Mutating a nanobody against the sporulation protein YabP

The target is YabP from Proteinivoraceae, possibly just one domain of it: MSLEKQRENKEHKLVLTNQKKLEITGIEEVDSFNQEEIILVTFDNDLLAIKGEDLNVKNLSTDVGKVSIEGTVYEIIYAADKDSGKKGKGIIGKLFR

The starting binder is a 121-residue nanobody: QVQLQESGGGLVQAGGSLRLSCAASGRGFSVNDMGWYRQAPGKERELVATISSGGSTNYADSVRGRFTIARDNAKNTVYLQMNSLNPEDTAVYYCNALVEDLLGDEVTDYWGQGTQVTVSS

Here is the predicted structure of the unmutated complex.
């Protein structure tokens, strides 16, 4: 099984349970994480921000493309910046303020 | 089946450095992501850093710029270089590895027993 074929067939999916447990697939990269904010990059190069309180990454695998998060989730925001670099940082800056 | 052995913890003065090591041993497996978590007294275990099999790294914001994760795939060993330590880094540090069987059908989390890091002021 080639890596290209596996990545093309993988879904990006979020499952949020009770605003407290968030399971995410289809994650290419983790840009940053702390207890208030987690910034991810999807396989399609979209930025995904998870904002909340007492966020804790319980499991992270970029080889499998999965992230498991617990805590109180307040916001889930996609930023449609498909180019890496300065454009992505500008959009991240707006999300952070 | 798979065992993780941490080493390198200890007592260090604030501003100092420590290097943790963790080797995965066993047969019939390949190692995916490896990482370090820590648990301070009275707190939940938290992710510190991960490194993928291809060398891609992720760091918690609280340690970025101070800690460096690295791995030696030939030895299935992950390292955590911890610089500019402060008392808030005091915790038990746990090694984690995602391990895939030979057929690639199952991915299982393995955890070490933990190594104490104590940073005195």
């Amino acid at each position: 099984m080639s890596l290209e074929k596996q990545r093309e067939n993988k879904e990006h999916k979020l499952v949020l349970t009770n605003q407290k447990k968030l399971e995410i697939t289809g994650i290419e990269e983790v840009d940053s994480f702390n207890q208030e904010e987690i910034i991810l990059v999807t396989f399609d190069n979209d930025l995904l921000a998870i904002k909340g309180e007492d966020l804790n990454v319980k499991n992270l695998s970029t080889d499998v493309g999965k992230v498991s998060i617990e805590g109180t989730v307040y916001e889930i925001i996609y930023a449609a910046d498909k180019d890496s670099g300065k454009k992505g940082k500008g959009i991240i800056g707006k999300l952070f303020r | 089946q798979v065992q993780l052995q941490e080493s390198g913890g200890g007592l260090v003065q604030a501003g100092g450095s420590l290097r943790l090591s963790c080797a995965a041993s066993g047969r019939g497996f390949s190692v995916n992501d490896m990482g370090w978590y820590r648990q301070a007294p009275g707190k939940e275990r938290e992710l510190v850093a991960t490194i993928s099999s291809g060398g891609s790294t992720n760091y918690a914001d609280s340690v970025r710029g101070r800690f460096t994760i690295a791995r030696d795939n030939a030895k299935n060993t992950v390292y955590l270089q911890m610089n500019s330590l402060n008392p808030e880094d005091t915790a038990v540090y746990y090694c984690n590895a995602l391990v895939e069987d030979l057929l690639g059908d199952e991915v299982t989390d393995y955890w070490g027993q933990g190594t104490q890091v104590t940073v005195s002021s």

The site on the target is built mainly from two stretches of strand, Val30 to Asn34 and Asn56 to Ser61, plus the loop from Thr62 to Val64. The nanobody's framework lies against the strands, while CDR1 and CDR2 meet the loop at target Asp63. Numbering runs sequentially along each chain, with no antibody scheme.

Every structure and outcome here is computed, and none is measured. Mutations are always in the binder, and each mutant is compared with the best design so far, called the template.

1. Is S52A predicted to bind better or worse than the template? Result: Neither; predicted binding is about the same. Ser52 in CDR2 only grazes target Thr62 and Asp63, and alanine does likewise, so the hydroxyl seems dispensable. Framework residues Tyr37 and Arg45 pick up contacts with no net benefit, and the template stays.

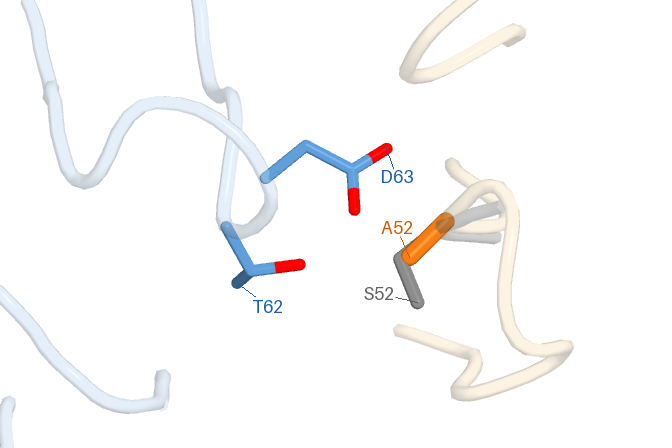
S52A beside target Thr62 and Asp63, with the old side chain gray, the new one orange and target residues blue. In every panel, a dashed line is a polar contact in that particular model; the discussion ignores those that don't recur across predictions.

2. Is D33N+S53D+D105G worth pursuing? Result: No, it is predicted to bind worse. In the template, CDR1's Asp33 hydrogen-bonds along target Ser61 to Asp63, CDR2's Ser53 bonds to Asp63, and CDR3's Asp105 has no lasting contact. The mutant cannot be placed reliably, and no single mutation can be blamed.

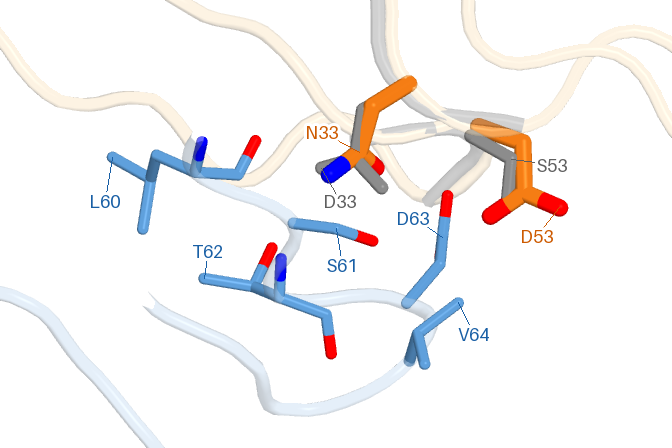
D33N and S53D laid onto the template's pose, near target Leu60 to Val64.

3. Should V31I+N32I+S53D engage the target more strongly? Result: No, less strongly in the prediction. In CDR1, Val31 has no stable contact and Asn32 rests against target Asp63. This mutant puts a greasy side chain and another acid beside that aspartate. Either could be unwelcome, but its placement is too uncertain to say.

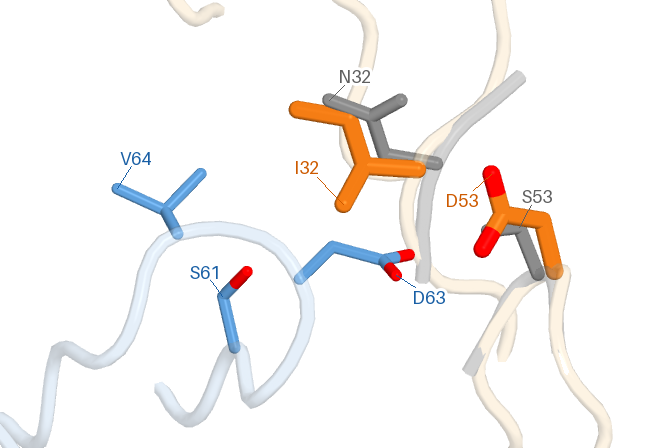
S53D and N32I laid onto the template's pose, near target Ser61, Asp63 and Val64.

4. Does D33E raise or lower predicted binding? Result: It lowers it. Glutamate keeps the charge but adds a carbon, and no dependable binding geometry emerges. Asp33's hydrogen bonds to target Ser61, Thr62 and the loop backbone probably rely on its shorter reach.

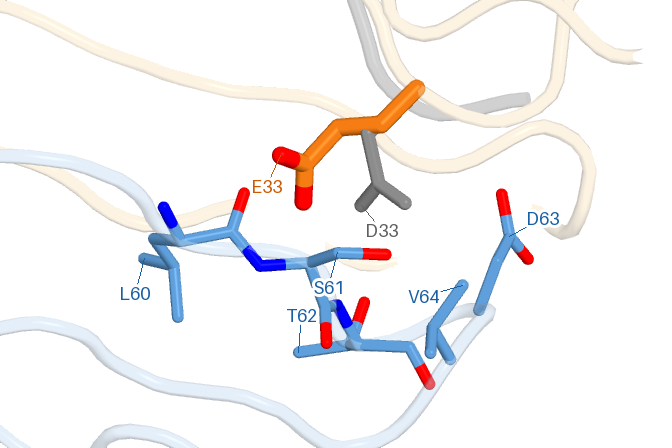
D33E laid onto the template's pose, near target Leu60 to Val64.

5. Is S52T a useful mutation? Result: No, modelled binding is weaker. Threonine adds a branching methyl where serine just skims target Thr62 and Asp63, and the complex becomes uncertain. Since alanine is tolerated, room may be tight here.

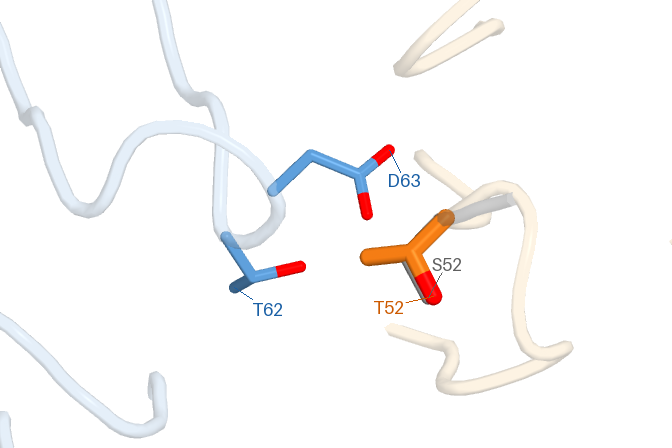
S52T laid onto the template's pose, near target Thr62 and Asp63.

6. Is S53D alone expected to strengthen the grip? Result: No, it is expected to weaken it. Ser53's hydroxyl hydrogen-bonds to target Asp63, whereas aspartate offers no donor and brings a like charge. The mutant finds no clear position, so this mutation could by itself account for mutants 2 and 3.

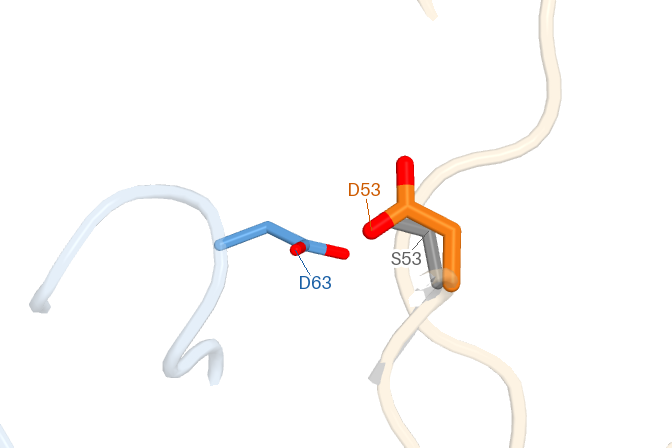
S53D laid onto the template's pose, beside target Asp63.

7. Does N32K come out better or worse? Result: Better; predicted binding improves. Lysine lies against target Asp63 just as asparagine does. No salt bridge appears, but a positive charge plausibly suits a spot where binder Asp33 and target Asp63 sit close together. N32K joins the template.

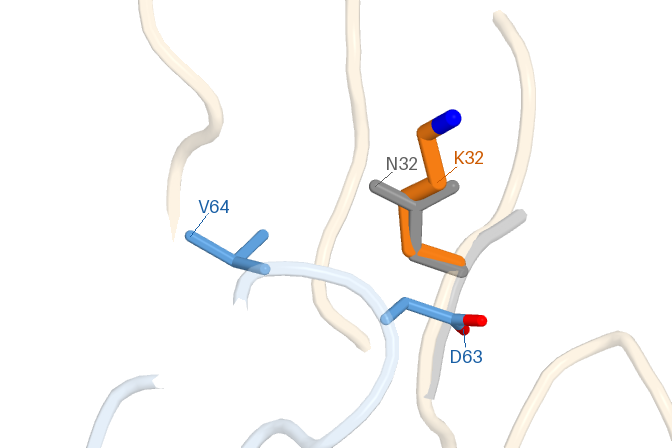
N32K beside target Asp63 and Val64.

8. Is N58Q+Y59A worth taking further? Result: Yes, it is predicted to bind better. In CDR2, Gln58 packs against target Val30 and Leu60 as Asn58 does, and position 59 brushes Phe33 with or without its ring. The contacts explain little, and the credit cannot be divided. Both mutations carry forward.

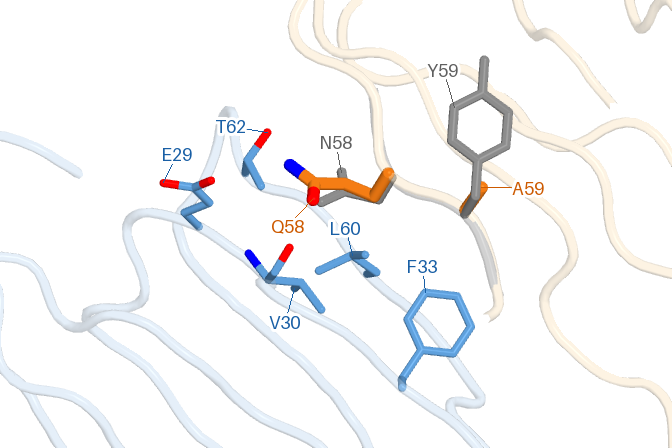
N58Q and Y59A near target Glu29, Val30, Phe33, Leu60 and Thr62.

9. Should L103K+E106W+V107P hold the target more firmly? Result: Yes, the modelled hold is firmer. In CDR3, position 103 stays clear of the target. Trp106 packs against target Lys5 and Glu8, where glutamate has no steady partner, and Pro107 meets Lys5, where valine only grazes Val64. A broad ring and a stiffer loop may help, though neither is tested alone. All three enter the template.

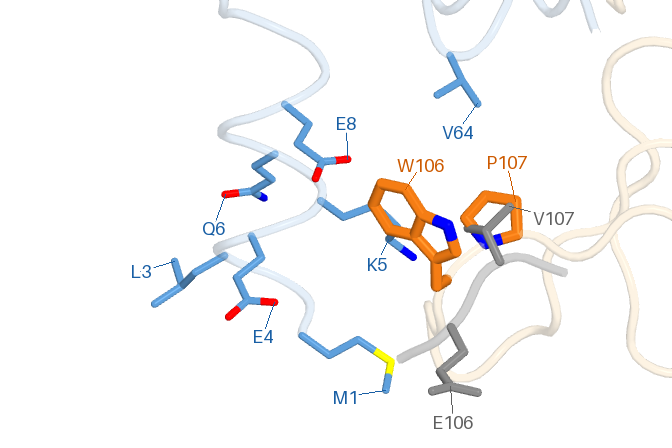
E106W and V107P near target Lys5, Glu8 and Val64.

10. Is L98E+D109Q predicted to bind better or worse? Result: Much worse. In CDR3, Leu98's packing on target Val64 gives way to a Glu98 hydrogen bond with Ser61, and position 109 goes from bonding with Asn59 to scarcely reaching it. Trp106 gains Lys66, but binder Asp33 loses bonds to Ser61 and Asp63. The new acid may compete with Asp33 for Ser61. The template stands.

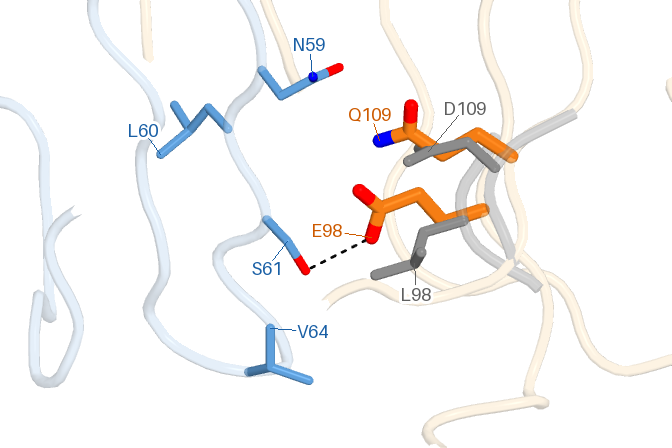
L98E and D109Q near target Asn59, Leu60, Ser61 and Val64.

11. Is A59R worth pursuing? Result: Yes, computed binding improves. Arginine touches target Phe33 as lightly as alanine does, so the effect looks indirect. Neighboring Gln58 gains packing on target Glu29 and Thr62, while binder Tyr37 loses a bond to the Leu60 backbone. A59R is kept.

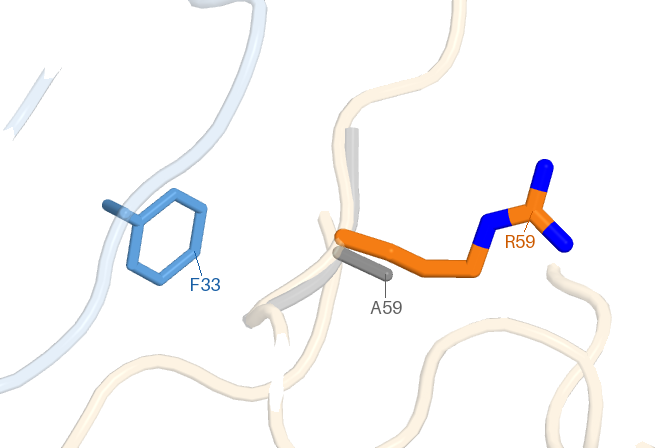
A59R beside target Phe33.

12. Is S52R expected to engage the target more strongly? Result: No, far less strongly. Serine's light touch on target Thr62 and Asp63 is replaced by a long, charged side chain, and no reliable complex forms in the model. As with threonine, bulk is the likely problem, even with an acid nearby.

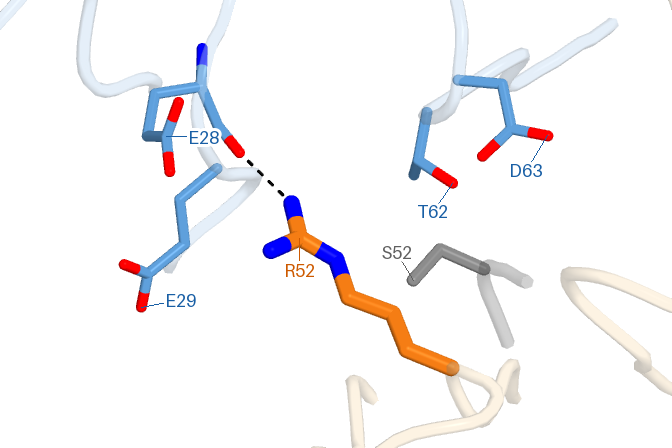
S52R laid onto the template's pose, near target Glu28, Glu29, Thr62 and Asp63.

13. Does D33G raise or lower predicted binding? Result: It lowers it sharply. Glycine removes the like charge beside target Asp63, but also the side chain that bonds to Ser61 and Thr62, and the binder's position becomes uncertain. Those bonds apparently outweigh any repulsion.

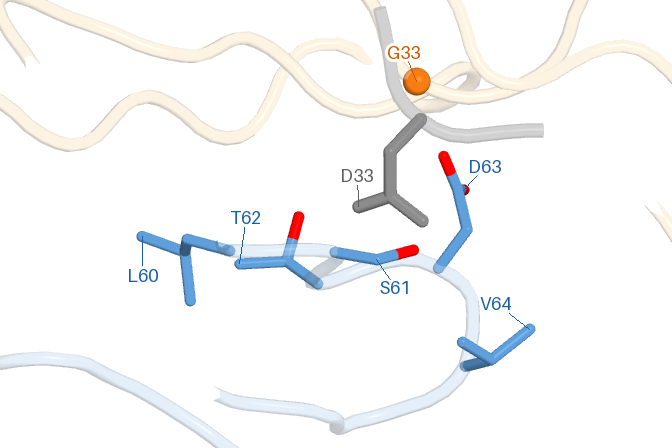
D33G near target Leu60 to Val64.

14. Is Q58E a mutation to keep? Result: No, it is predicted to bind far worse. Glutamate retains Gln58's packing on target Val30 and Leu60 and a hydrogen bond to the Val30 backbone, but loses Glu29 and Thr62. The shapes are nearly identical, so repulsion from target Glu29 and Asp31 is a likely cause.

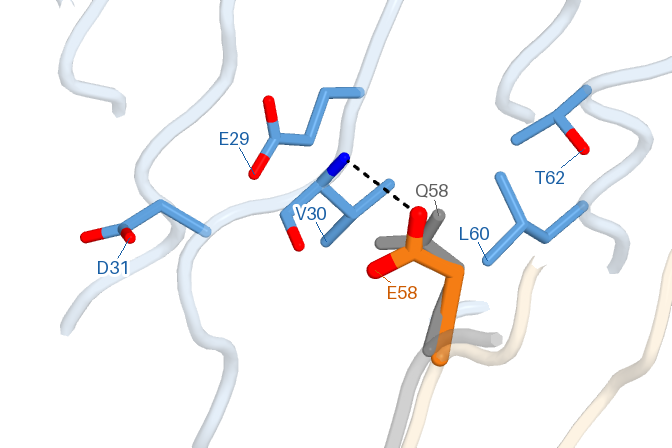
Q58E near target Glu29, Val30, Asp31, Leu60 and Thr62.

15. Should D33S tighten the interaction? Result: No, the modelled interaction is much weaker. Serine still bonds to target Ser61, and its backbone to Asp63, but the bonds to Thr62 and the loop backbone vanish. Binder Thr50 gains packing on Leu60, while Gln58 loses Glu29, Thr62 and its Val30 bond. A hydroxyl seems to do only part of the carboxylate's job.

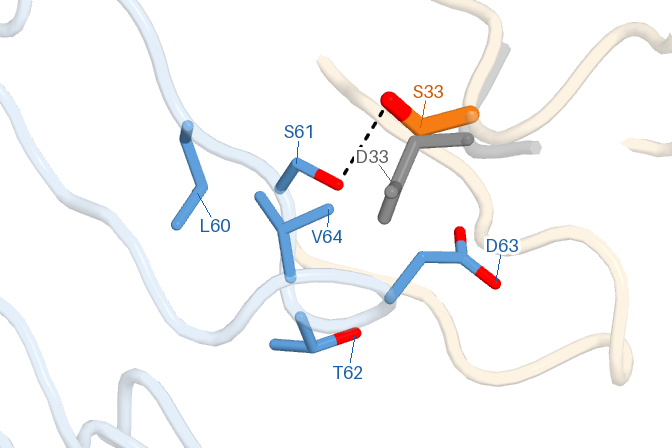
D33S near target Leu60 to Val64.

16. Does S53R fare better or worse? Result: Worse; predicted binding drops. Arginine might seem a natural partner for target Asp63, yet it forms no salt bridge. The backbone hydrogen bond survives and serine's side-chain bond is lost. Taken with S53D, this suggests the position needs a short donor.

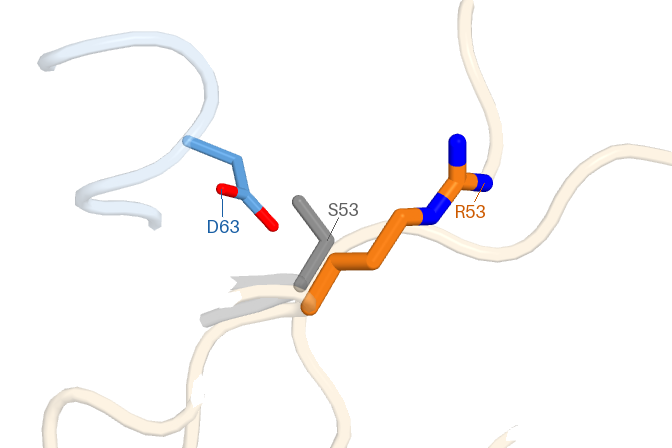
S53R beside target Asp63.

17. Is R59A+D105I worth taking further? Result: No, computed binding falls steeply. Ile105 lacks the backbone bond that Asp105 makes to target Lys5 in this template. Position 59 still only skims Phe33, but Gln58 loses Glu29, Thr62 and its Val30 bond. That largely reverses mutant 11, though either mutation could contribute.

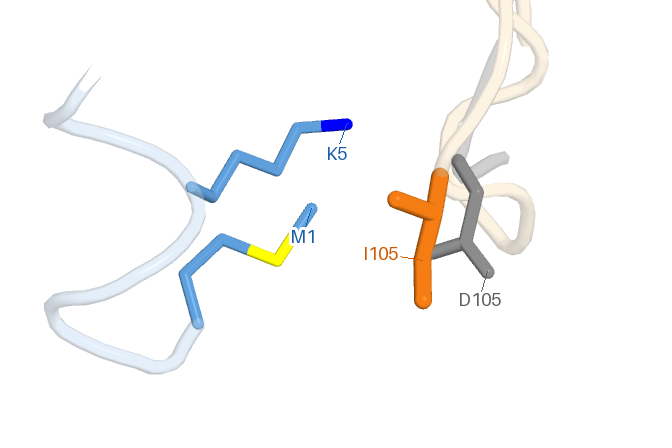
D105I near target Met1 and Lys5.

18. Is D33T expected to engage the target more strongly? Result: No, less strongly. Threonine hydrogen-bonds to target Ser61 and Asp63 but, like serine, misses Thr62 and the loop backbone, and Gln58 sheds the same contacts. Trading the like charge for a bond to Asp63 does not appear to repay those losses.

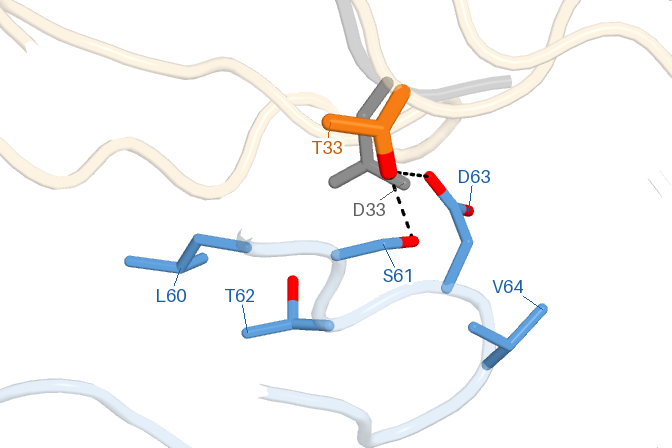
D33T near target Leu60 to Val64.

19. Is D109Q alone predicted to bind better or worse? Result: Better. Asp109's hydrogen bond to target Asn59 becomes packing, and the longer amide bonds to the Lys58 backbone. Binder Tyr37 also reaches that backbone, Leu98 gains Ser61, Trp106 gains Glu23, and Glu44 no longer sits close to target Glu70. This points to L98E as the trouble in mutant 10, although the templates differ at position 59. D109Q is kept.

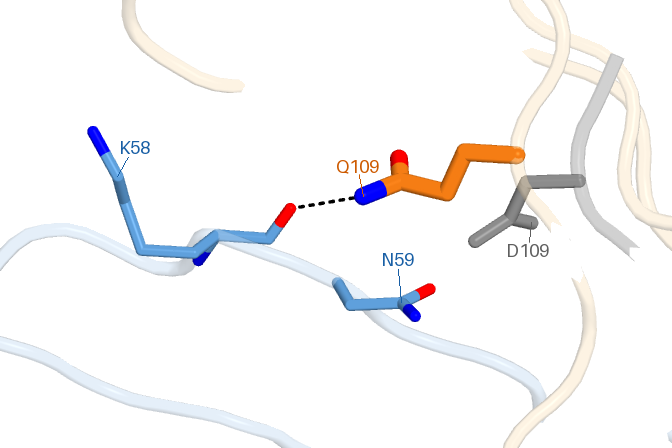
D109Q beside target Lys58 and Asn59.

The best design overall carries N32K+N58Q+Y59R+L103K+E106W+V107P+D109Q. It is predicted to bind far better than the start, with a confidently modelled interface.

Its sequence is: QVQLQESGGGLVQAGGSLRLSCAASGRGFSVKDMGWYRQAPGKERELVATISSGGSTQRADSVRGRFTIARDNAKNTVYLQMNSLNPEDTAVYYCNALVEDLKGDWPTQYWGQGTQVTVSS

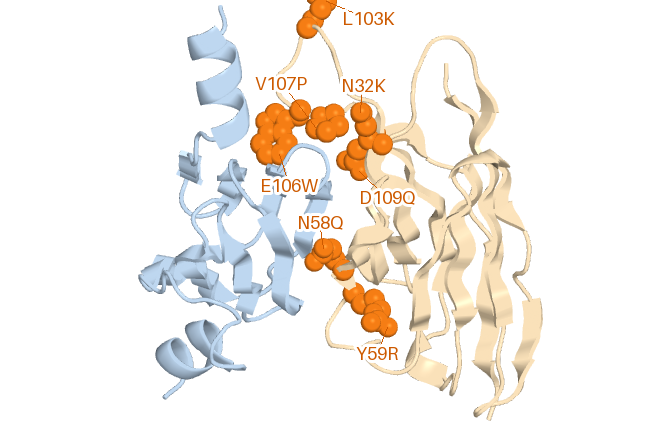
The final complex, with the target pale blue, the binder pale orange and side chains that differ from the start as orange spheres.

So what does YabP want from a binder? Along target Ser61 to Asp63, the predictions favor precisely placed hydrogen bonds. Binder Asp33 outperforms every replacement tried alone, despite the neighboring like charge. Ser53 supplies a short donor, position 52 does best as serine or alanine, and lysine suits position 32.

Along the strands, the modelled interface rests on framework residues that stay unmutated: Leu47 against target Phe33, Val57 and Leu60, Asp61 bonded to Phe33 and Asn34, and Glu44 in a salt bridge with Lys58. The predictions also favor neutral glutamines at binder positions 58 and 109, each reaching the target's backbone, and arginine over alanine at 59.

In CDR3, they favor Leu98 and the jointly introduced Lys103, Trp106 and Pro107. The tryptophan ends up against target Glu23 and Lys66 to Ser68, but its partners shift between models, so its placement is less certain.

The predictions argue against new acids at binder positions 53, 58 and probably 98, against bulk at 52, and against assuming that arginine will help just because a target acid is nearby.